Editing a nanobody against a Dabb family protein

The starting design was a 125-residue nanobody, modelled with its CDR2 and CDR3 loops against a Dabb family protein from Propionibacteriaceae.

Target sequence: MIKHIVAWTFSDGIESEGATVTKSDAGRRVIELLSACADLPGVTAFKLTRPQEGLEASFDLLLESEFTDVDALRAYASHPLHQRAGAFIATVKTGRWAFDYEL

Starting nanobody: QVQLQESGGGLVQAGGSLRLSCAASGGTVSDYAMGWFRQAPGKEREFVAASTSGGGLKYYADSVRGRFTISRDNAKNTVYLEMNSLKPEDTAVYYCAANRDPGWLSRRERSYDFWGQGTQVTVSS

In silico complex, binder last:
């Protein structure tokens, strides 16, 4: 079992394809794209969290996920649905942090 | 603590349908991620379906995908499992389970903190 934790920060006011993308719009779209990946083979648990009012948050989005093994995590990372999410994230992120550990 | 009571089990012929209910008391279903598990005689308990509190994310076991649907009725404080196209291999005791983290979608039994007593589903050929 592998725990896969990723945090992102997003840009605010990015111009993309003739429209301005807010930090809130970026987060909402990333959640939509990553949520399509939640049911991929070998994903055993999945949670996406935005900053909550009244609580400290140094990041704009947190992913907490679990996988059957490392091979499942690698297959998830290379899956076309995940690559679509990654392509969008690359246009809006200002930072990414990841931490994996065995359960 | 939330308490869970399953109902709606019974005997049904293959190809038939059943709707299981999981009524919650002592807590509110919208505060939990909810799951369904099943156990056939002499076998390990296995995952069937799960839903986050908002219902935005759902899991289904491959054996039930396309046939079973998990849903919620917050007004009735109840979670459902709608089972269609039932097969003899669906015969089991079905358990409702709650995870105190409402956003944590999980297939793992260990993620669930509260369990119902189960309801028997028997599918005859």
């Amino acid at each position: 079992m592998i725990k896969h934790i990723v945090a992102w920060t997003f840009s605010d006011g990015i111009e993309s394809e003739g429209a301005t993308v807010t930090k809130s719009d970026a987060g909402r779209r990333v959640i939509e794209l990553l949520s399509a990946c939640a049911d991929l083979p070998g994903v055993t648990a999945f949670k996406l969290t935005r900053p909550q009012e009244g609580l400290e948050a140094s990041f704009d989005l947190l992913l907490e996920s679990e996988f059957t093994d490392v091979d499942a995590l690698r297959a998830y990372a290379s899956h076309p649905l995940h690559q679509r999410a990654g392509a969008f994230i690359a246009t809006v992120k200002t930072g990414r942090w990841a931490f994996d550990y065995e359960l | 603590q939330v308490q869970l009571q399953e109902s709606g089990g019974g005997l049904v012929q293959a190809g038939g349908s059943l709707r299981l209910s999981c009524a919650a008391s002592g807590g509110t279903v919208s505060d939990y991620a909810m799951g369904w598990f099943r156990q056939a005689p002499g076998k390990e308990r296995e995952f069937v379906a799960a839903s986050t509190s908002g219902g935005g994310l759902k899991y289904y076991a491959d054996s039930v995908r396309g046939r079973f649907t998990i849903s919620r009725d917050n007004a009735k404080n109840t979670v459902y499992l709608e089972m269609n196209s039932l097969k003899p291999e669906d015969t089991a005791v079905y358990y409702c389970a709650a995870n105190r983290d409402p956003g944590w979608l999980s297939r793992r039994e260990r993620s669930y903190d509260f369990w119902g007593q189960g309801t028997q589903v028997t599918v005859s050929s």

Numbering runs sequentially along each chain, without an antibody scheme. Every structure here, and every gain, loss or tie, was computed rather than measured.

In CDR3, the binder's L105 and R107 made backbone hydrogen bonds with target strand residues F46 and T44. W104 lay across the target's A45, F46, K47, E64 and E66, D101 formed a salt bridge with its K47, and R108 touched its M1. From CDR2, L57 and Y59 reached the target's helical S35 and A38, while target loop residue D39 paired with the binder's R107 and framework R65. Each mutant below was compared with the parent, meaning the best design up to that point, and all edits are in the binder.

L105S+R108W ranked far lower than the parent. Leucine had been hydrogen-bonded through its backbone to target F46 and arginine had rested against M1, but the mutant could not be placed reliably. One side chain shrank while the other became bulky and neutral, and their effects could not be separated.

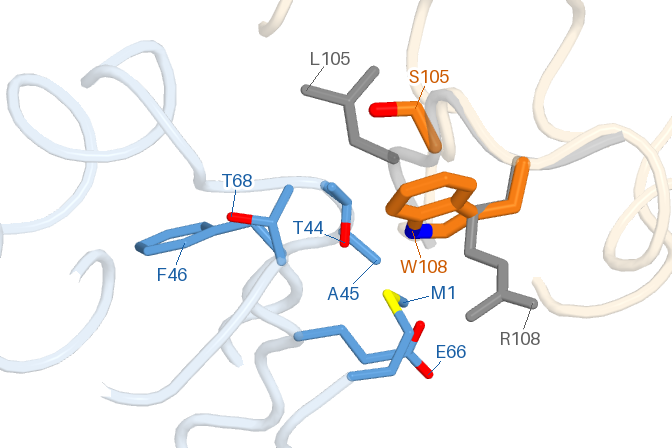
L105S+R108W overlaid on the parent's pose near target M1, F46 and E66, with old side chains gray, new ones orange and target residues blue. These views use one predicted model apiece and draw its polar contacts as dashes; the text goes by what most predictions agree on, which may be fewer bonds.

With L57S+Y59F, predicted binding was essentially unchanged. Serine only grazed target S35, where leucine had met both S35 and F46. Phenylalanine lost tyrosine's hydrogen bond to the target's A38 backbone but spread onto V43, A45 and F46. Binder Y60 also gained a backbone hydrogen bond to target D39, while W104 lost touch with F46. These changes may have cancelled out, and the parent was kept.

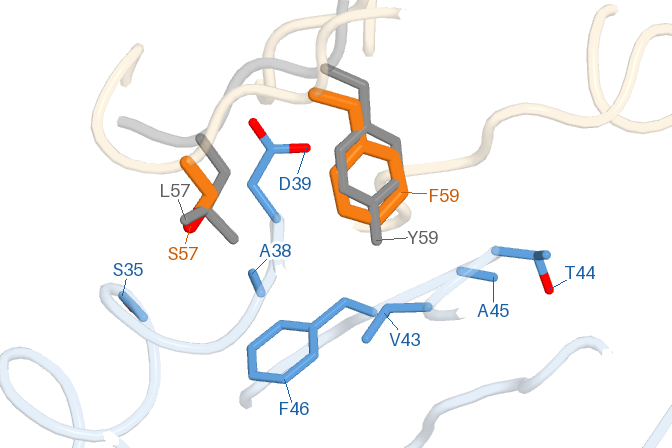
L57S+Y59F beside target S35, A38, D39 and F46.

L57F+R107Y came out far behind in the prediction. No dependable pose remained to show whether rings could replace leucine's contacts with target S35 and F46, or arginine's bonds to D39, V43 and T44. Either edit could have been responsible.

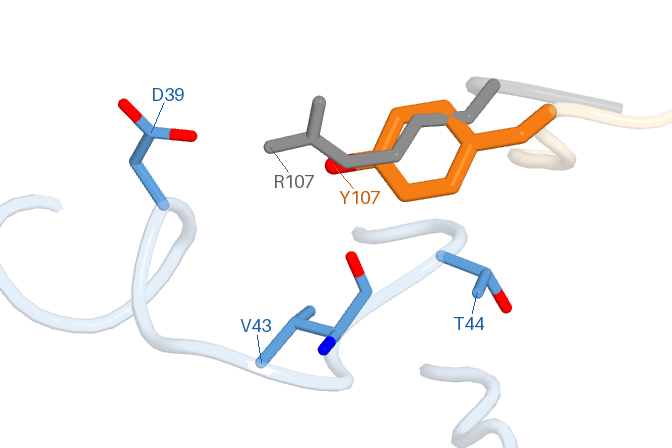
R107Y overlaid on the parent's pose near target D39, V43 and T44.

R107L alone also scored far below the parent, and its placement was uncertain. Leucine can neither form arginine's salt bridge with target D39 nor offer a side-chain hydrogen bond to the V43 backbone. This suggested that a purely hydrophobic residue was a poor match for that polar spot.

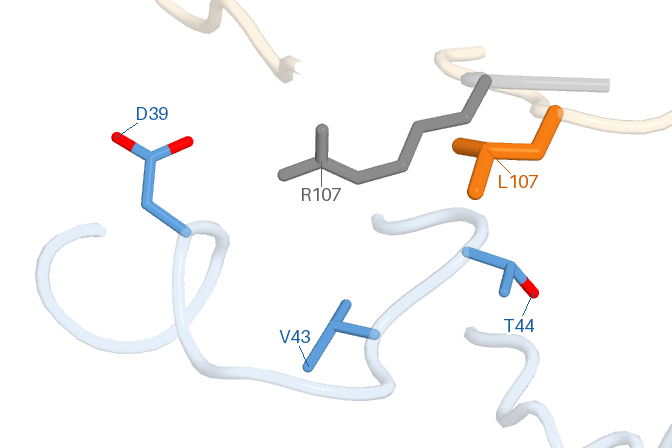
R107L beside target D39, V43 and T44.

G55L improved predicted binding. This CDR2 glycine had made no consistent contact, whereas leucine reached I31 on the target helix. Bringing the two hydrophobic side chains together probably extended the buried surface, and this mutant became the parent.

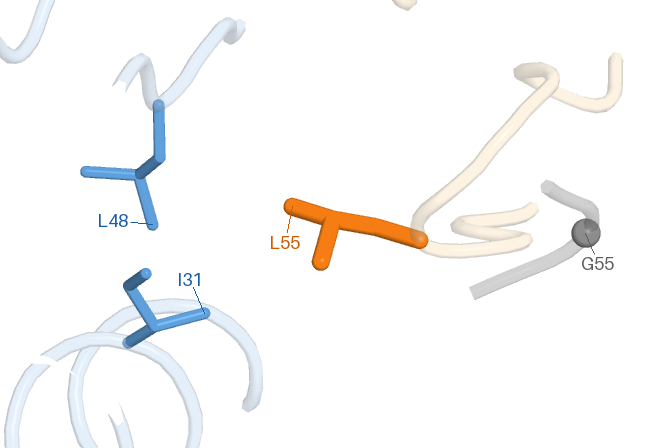
G55L near target I31 and L48, with the old binder overlaid on the new pose.

L105V was predicted to destabilize the complex severely, leaving no trustworthy pose. Leucine's hydrogen bond to target F46 used the backbone, which valine shares, so that bond alone did not explain the result. The shorter, beta-branched side chain may have fitted poorly beside the strand.

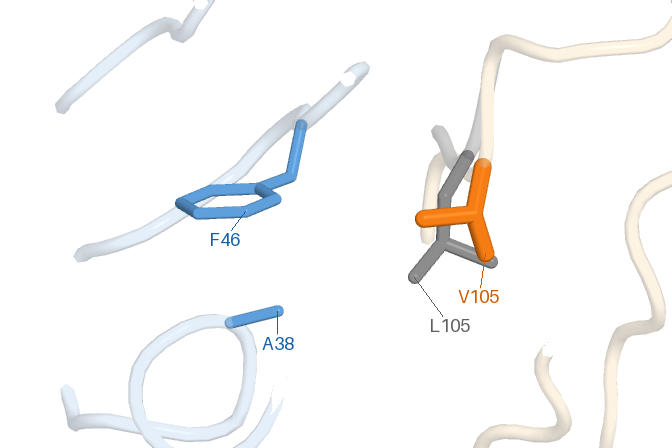
L105V beside target A38 and F46.

S106I ranked much lower. The CDR3 serine had only brushed target T44 and A45, and with isoleucine the binding mode became unclear. Since it sat between two residues bonded to the target strand, there may have been little room for extra bulk.

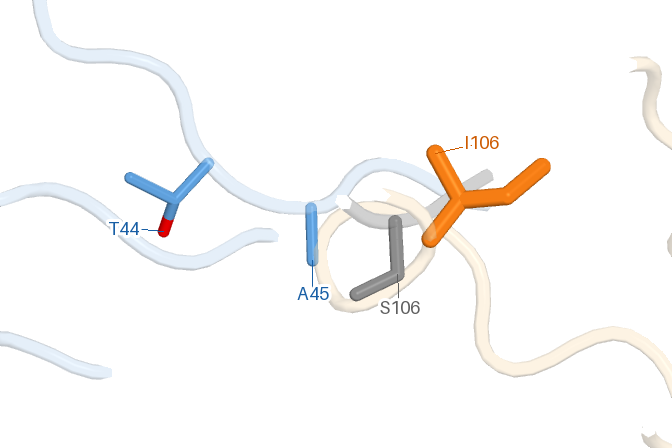
S106I overlaid on the parent's pose near target T44 and A45.

D101W sharply reduced predicted binding. Aspartate had lain against target K47 and paired with its positive charge. Tryptophan, for which no convincing pose emerged, both removed the countercharge and added a large ring, so either change could have mattered.

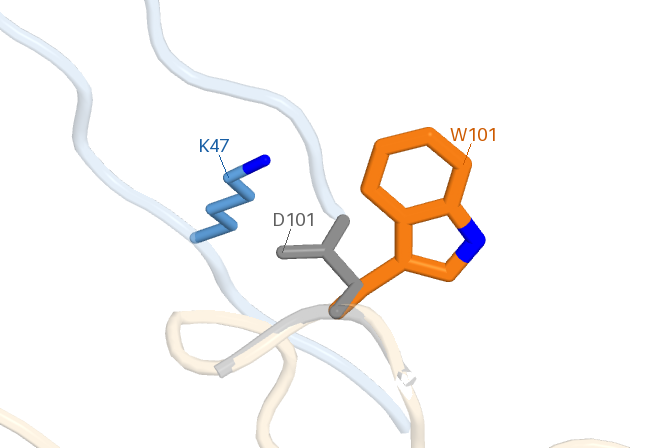
D101W overlaid on the parent's pose near target K47.

L105D fell far behind in the prediction and could not be positioned with confidence. It put a negative charge where leucine had bonded to the backbone of target F46, a sheltered setting that was probably costly for a carboxylate.

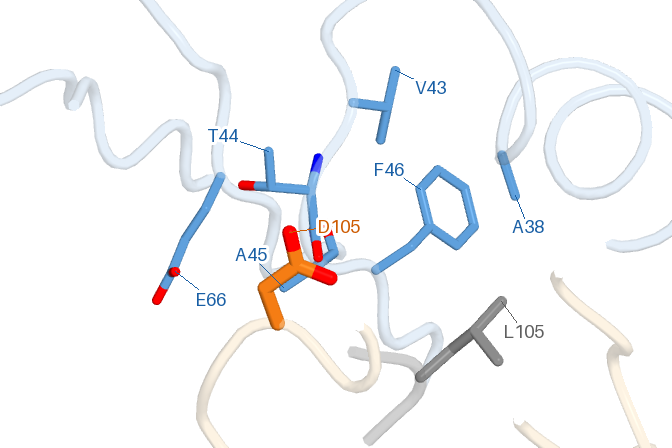
L105D overlaid on the parent's pose near target A38, F46 and E66.

Y59D+L105F scored far below the parent, with no settled arrangement of the chains. Tyrosine had covered target A38, D39 and T44, and an aspartate there might have been repelled by D39. Phenylalanine might equally have crowded the backbone pairing with F46.

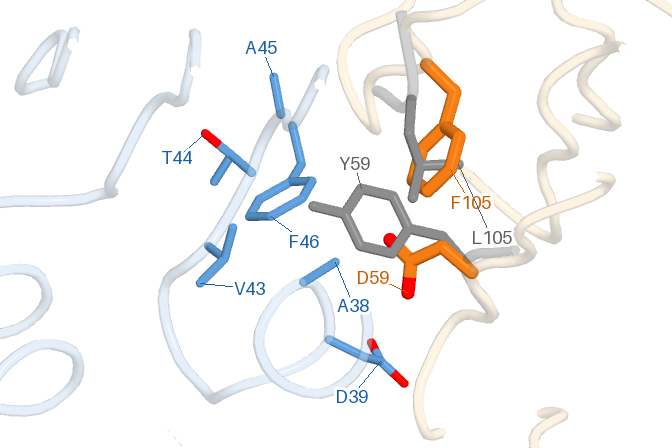
Y59D+L105F overlaid on the parent's pose near target A38, D39, T44 and F46.

L55V ranked far lower. Valine did not maintain leucine's contact with target I31. Together with the original glycine, this suggested that the position needed enough length to reach the helix, and that being hydrophobic was not sufficient.

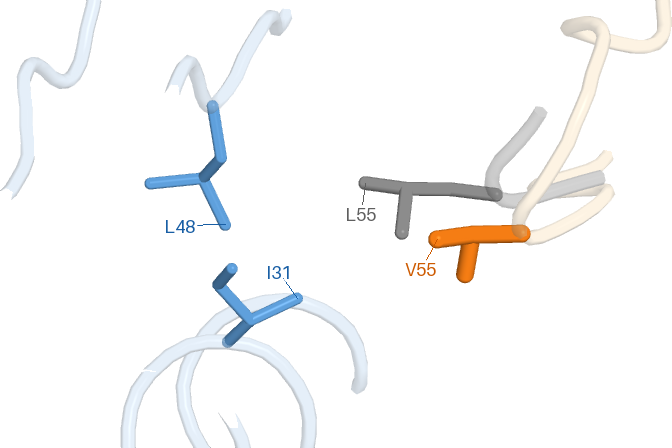
L55V near target I31 and L48.

For Y59D+L105Y, predicted binding was greatly reduced. The parent's hydrogen bonds to the target's A38 and F46 backbones could not be assessed because the pose was unreliable. Tyrosine at 105 did not rescue the combination, though the accompanying aspartate again obscured the cause.

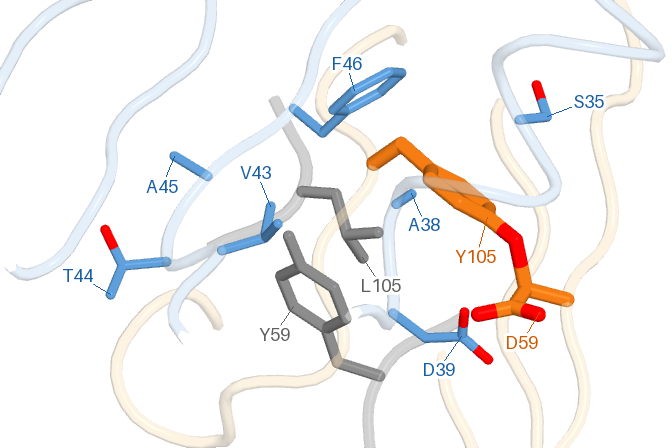
Y59D+L105Y beside target A38, D39, T44 and F46.

D101A was predicted to destabilize the complex strongly, and it too lacked a credible pose. Alanine removed the salt bridge to target K47 without adding bulk. With both a small and a large neutral replacement faring badly, the lost charge pair was the simplest explanation.

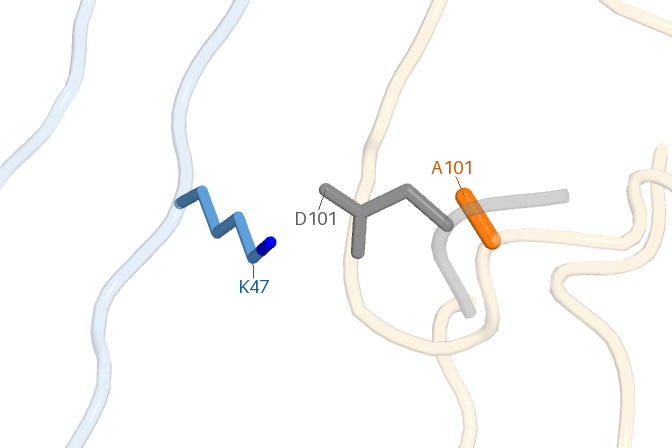
D101A beside target K47.

W104G came out far behind in the prediction, with no well-defined binding mode. Glycine stripped away the broad ring that had covered target A45, F46, K47, E64 and E66. It probably left that strand surface exposed and may have loosened CDR3 as well.

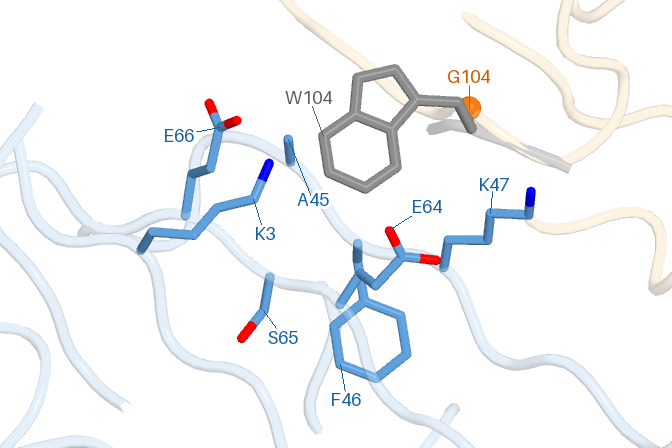
W104G overlaid on the parent's pose near target A45, F46, K47, E64 and E66.

R107K+R108N ranked higher. Lysine kept the hydrogen bonds to target V43 and T44 and nestled against T44, but gave up the salt bridge with D39. In this parent, R108 had touched target M1 and formed a salt bridge with E66, whereas asparagine simply hydrogen-bonded to E66. Binder Y59 also gained contact with target V43 and A45. Closer packing may have outweighed the lost charge pairs, though neither edit could be credited alone. Both were carried forward.

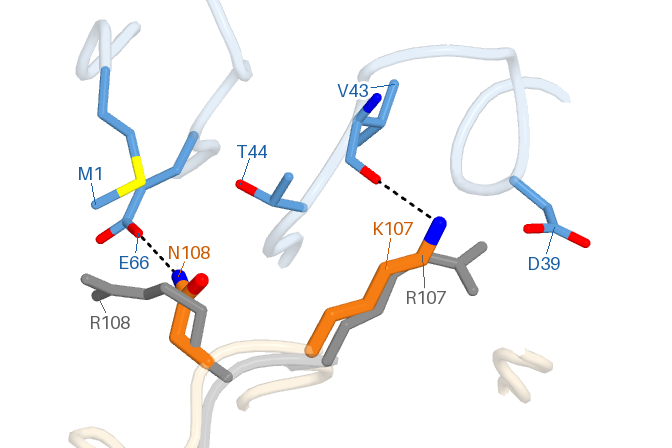
R107K+R108N beside target M1, D39, V43, T44 and E66.

L57P+L105F scored far below the new parent, and the model could not place it securely. Both leucines had engaged target F46. Proline could have distorted CDR2, or phenylalanine could have disturbed the strand pairing.

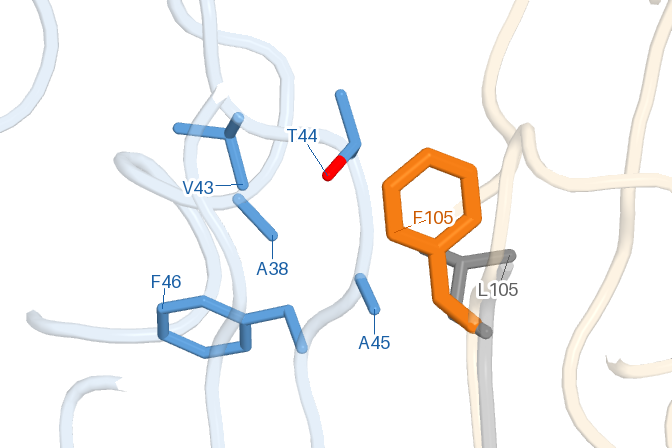
L105F beside target A38, V43, T44, A45 and F46.

Y59T was predicted to stabilize the complex. Tyrosine had hydrogen-bonded to the target's A38 backbone and spread over A38, D39 and V43 through A45. Threonine exchanged all that for a hydrogen bond to D39, while binder K107 lost its bond to target V43. A small, neutral hydroxyl may have suited the acidic D39, but the contacts did not fully explain the gain. This mutant became the parent.

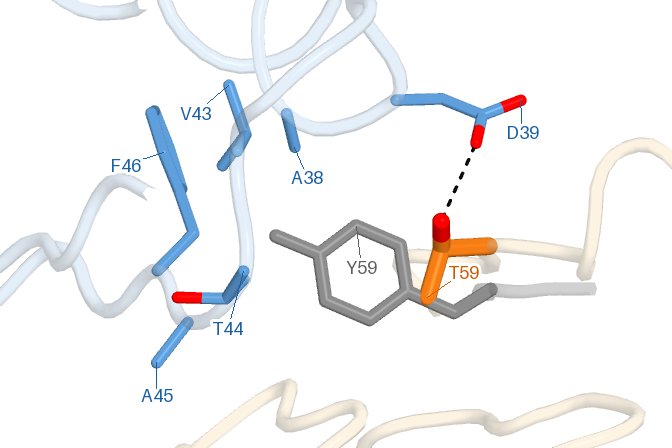
Y59T beside target A38, D39, V43 and T44.

L57G greatly reduced predicted binding. Leucine's contacts with target S35 and F46 disappeared, and the return of binder K107's bond to target V43 did not compensate. Serine had been tolerated here earlier, but alongside F59, which reached F46 itself. With the small T59, leucine's coverage may have mattered more, or glycine may have made the loop too flexible.

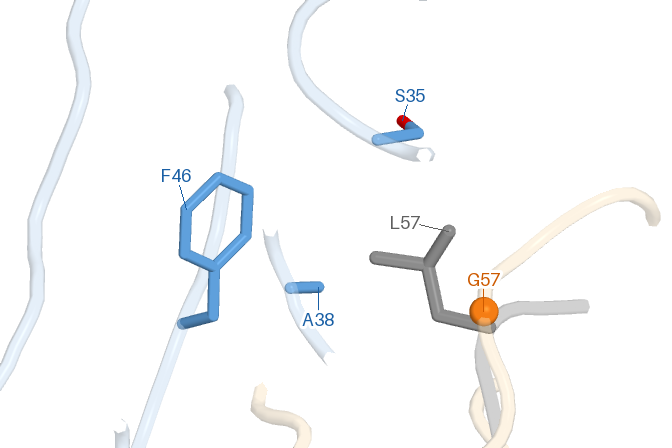
L57G beside target S35, A38 and F46.

G103N left predicted binding about the same. The CDR3 glycine had skimmed target F46 and K47, and asparagine settled against K47. The added contact brought no clear benefit, so the parent was retained.

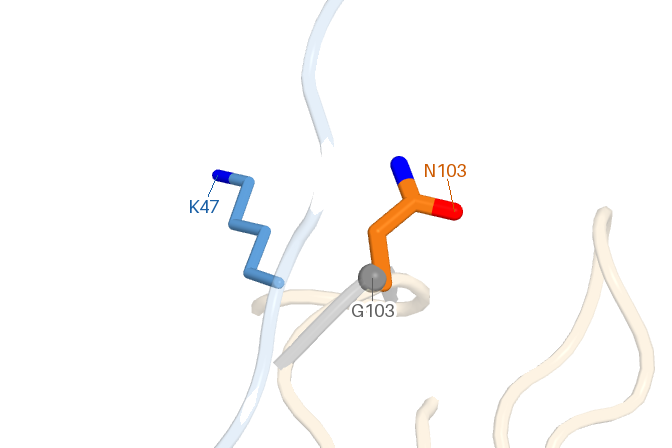
G103N beside target K47.

The best design overall was therefore G55L+Y59T+R107K+R108N. It ranked far higher than the starting nanobody and had a confidently predicted interface.

Final nanobody: QVQLQESGGGLVQAGGSLRLSCAASGGTVSDYAMGWFRQAPGKEREFVAASTSGLGLKTYADSVRGRFTISRDNAKNTVYLEMNSLKPEDTAVYYCAANRDPGWLSKNERSYDFWGQGTQVTVSS

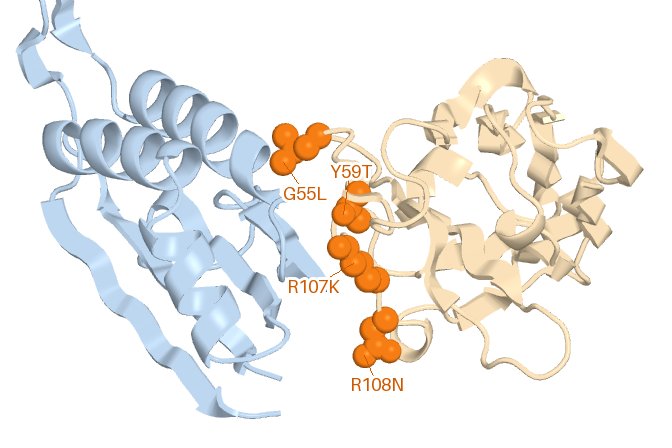
The whole final complex, with the target pale blue, the binder pale orange and side chains that differ from the start as orange spheres.

Against this target, the predictions favored a CDR3 that paired its backbone with the strand at T44 and F46. Around that pairing, they favored an acidic binder residue at 101 facing target K47, a broad tryptophan at 104 over the strands, leucine at 105 and a small serine at 106. Position 107 did well with a long, positive side chain, although its salt bridge to target D39 was dispensable. Lysine there and asparagine at 108 were supported only as a pair.

In CDR2, the predictions favored leucine at 55 to reach target I31, leucine at 57 to cover S35 and F46, and a small polar threonine at 59 to bond with D39. Framework R65 kept its salt bridge to that same target aspartate, though it was never varied.

The edits to avoid, on these predictions, were neutralizing binder position 101, cutting 104 or 57 down to glycine, shortening 55, replacing leucine 105, and putting branched hydrophobic residues at 106 or 107. Aspartate at 59 remained suspect but was never tested alone. Extra contact was not enough in itself, since G103N added some without benefit and Y59T came out ahead with less.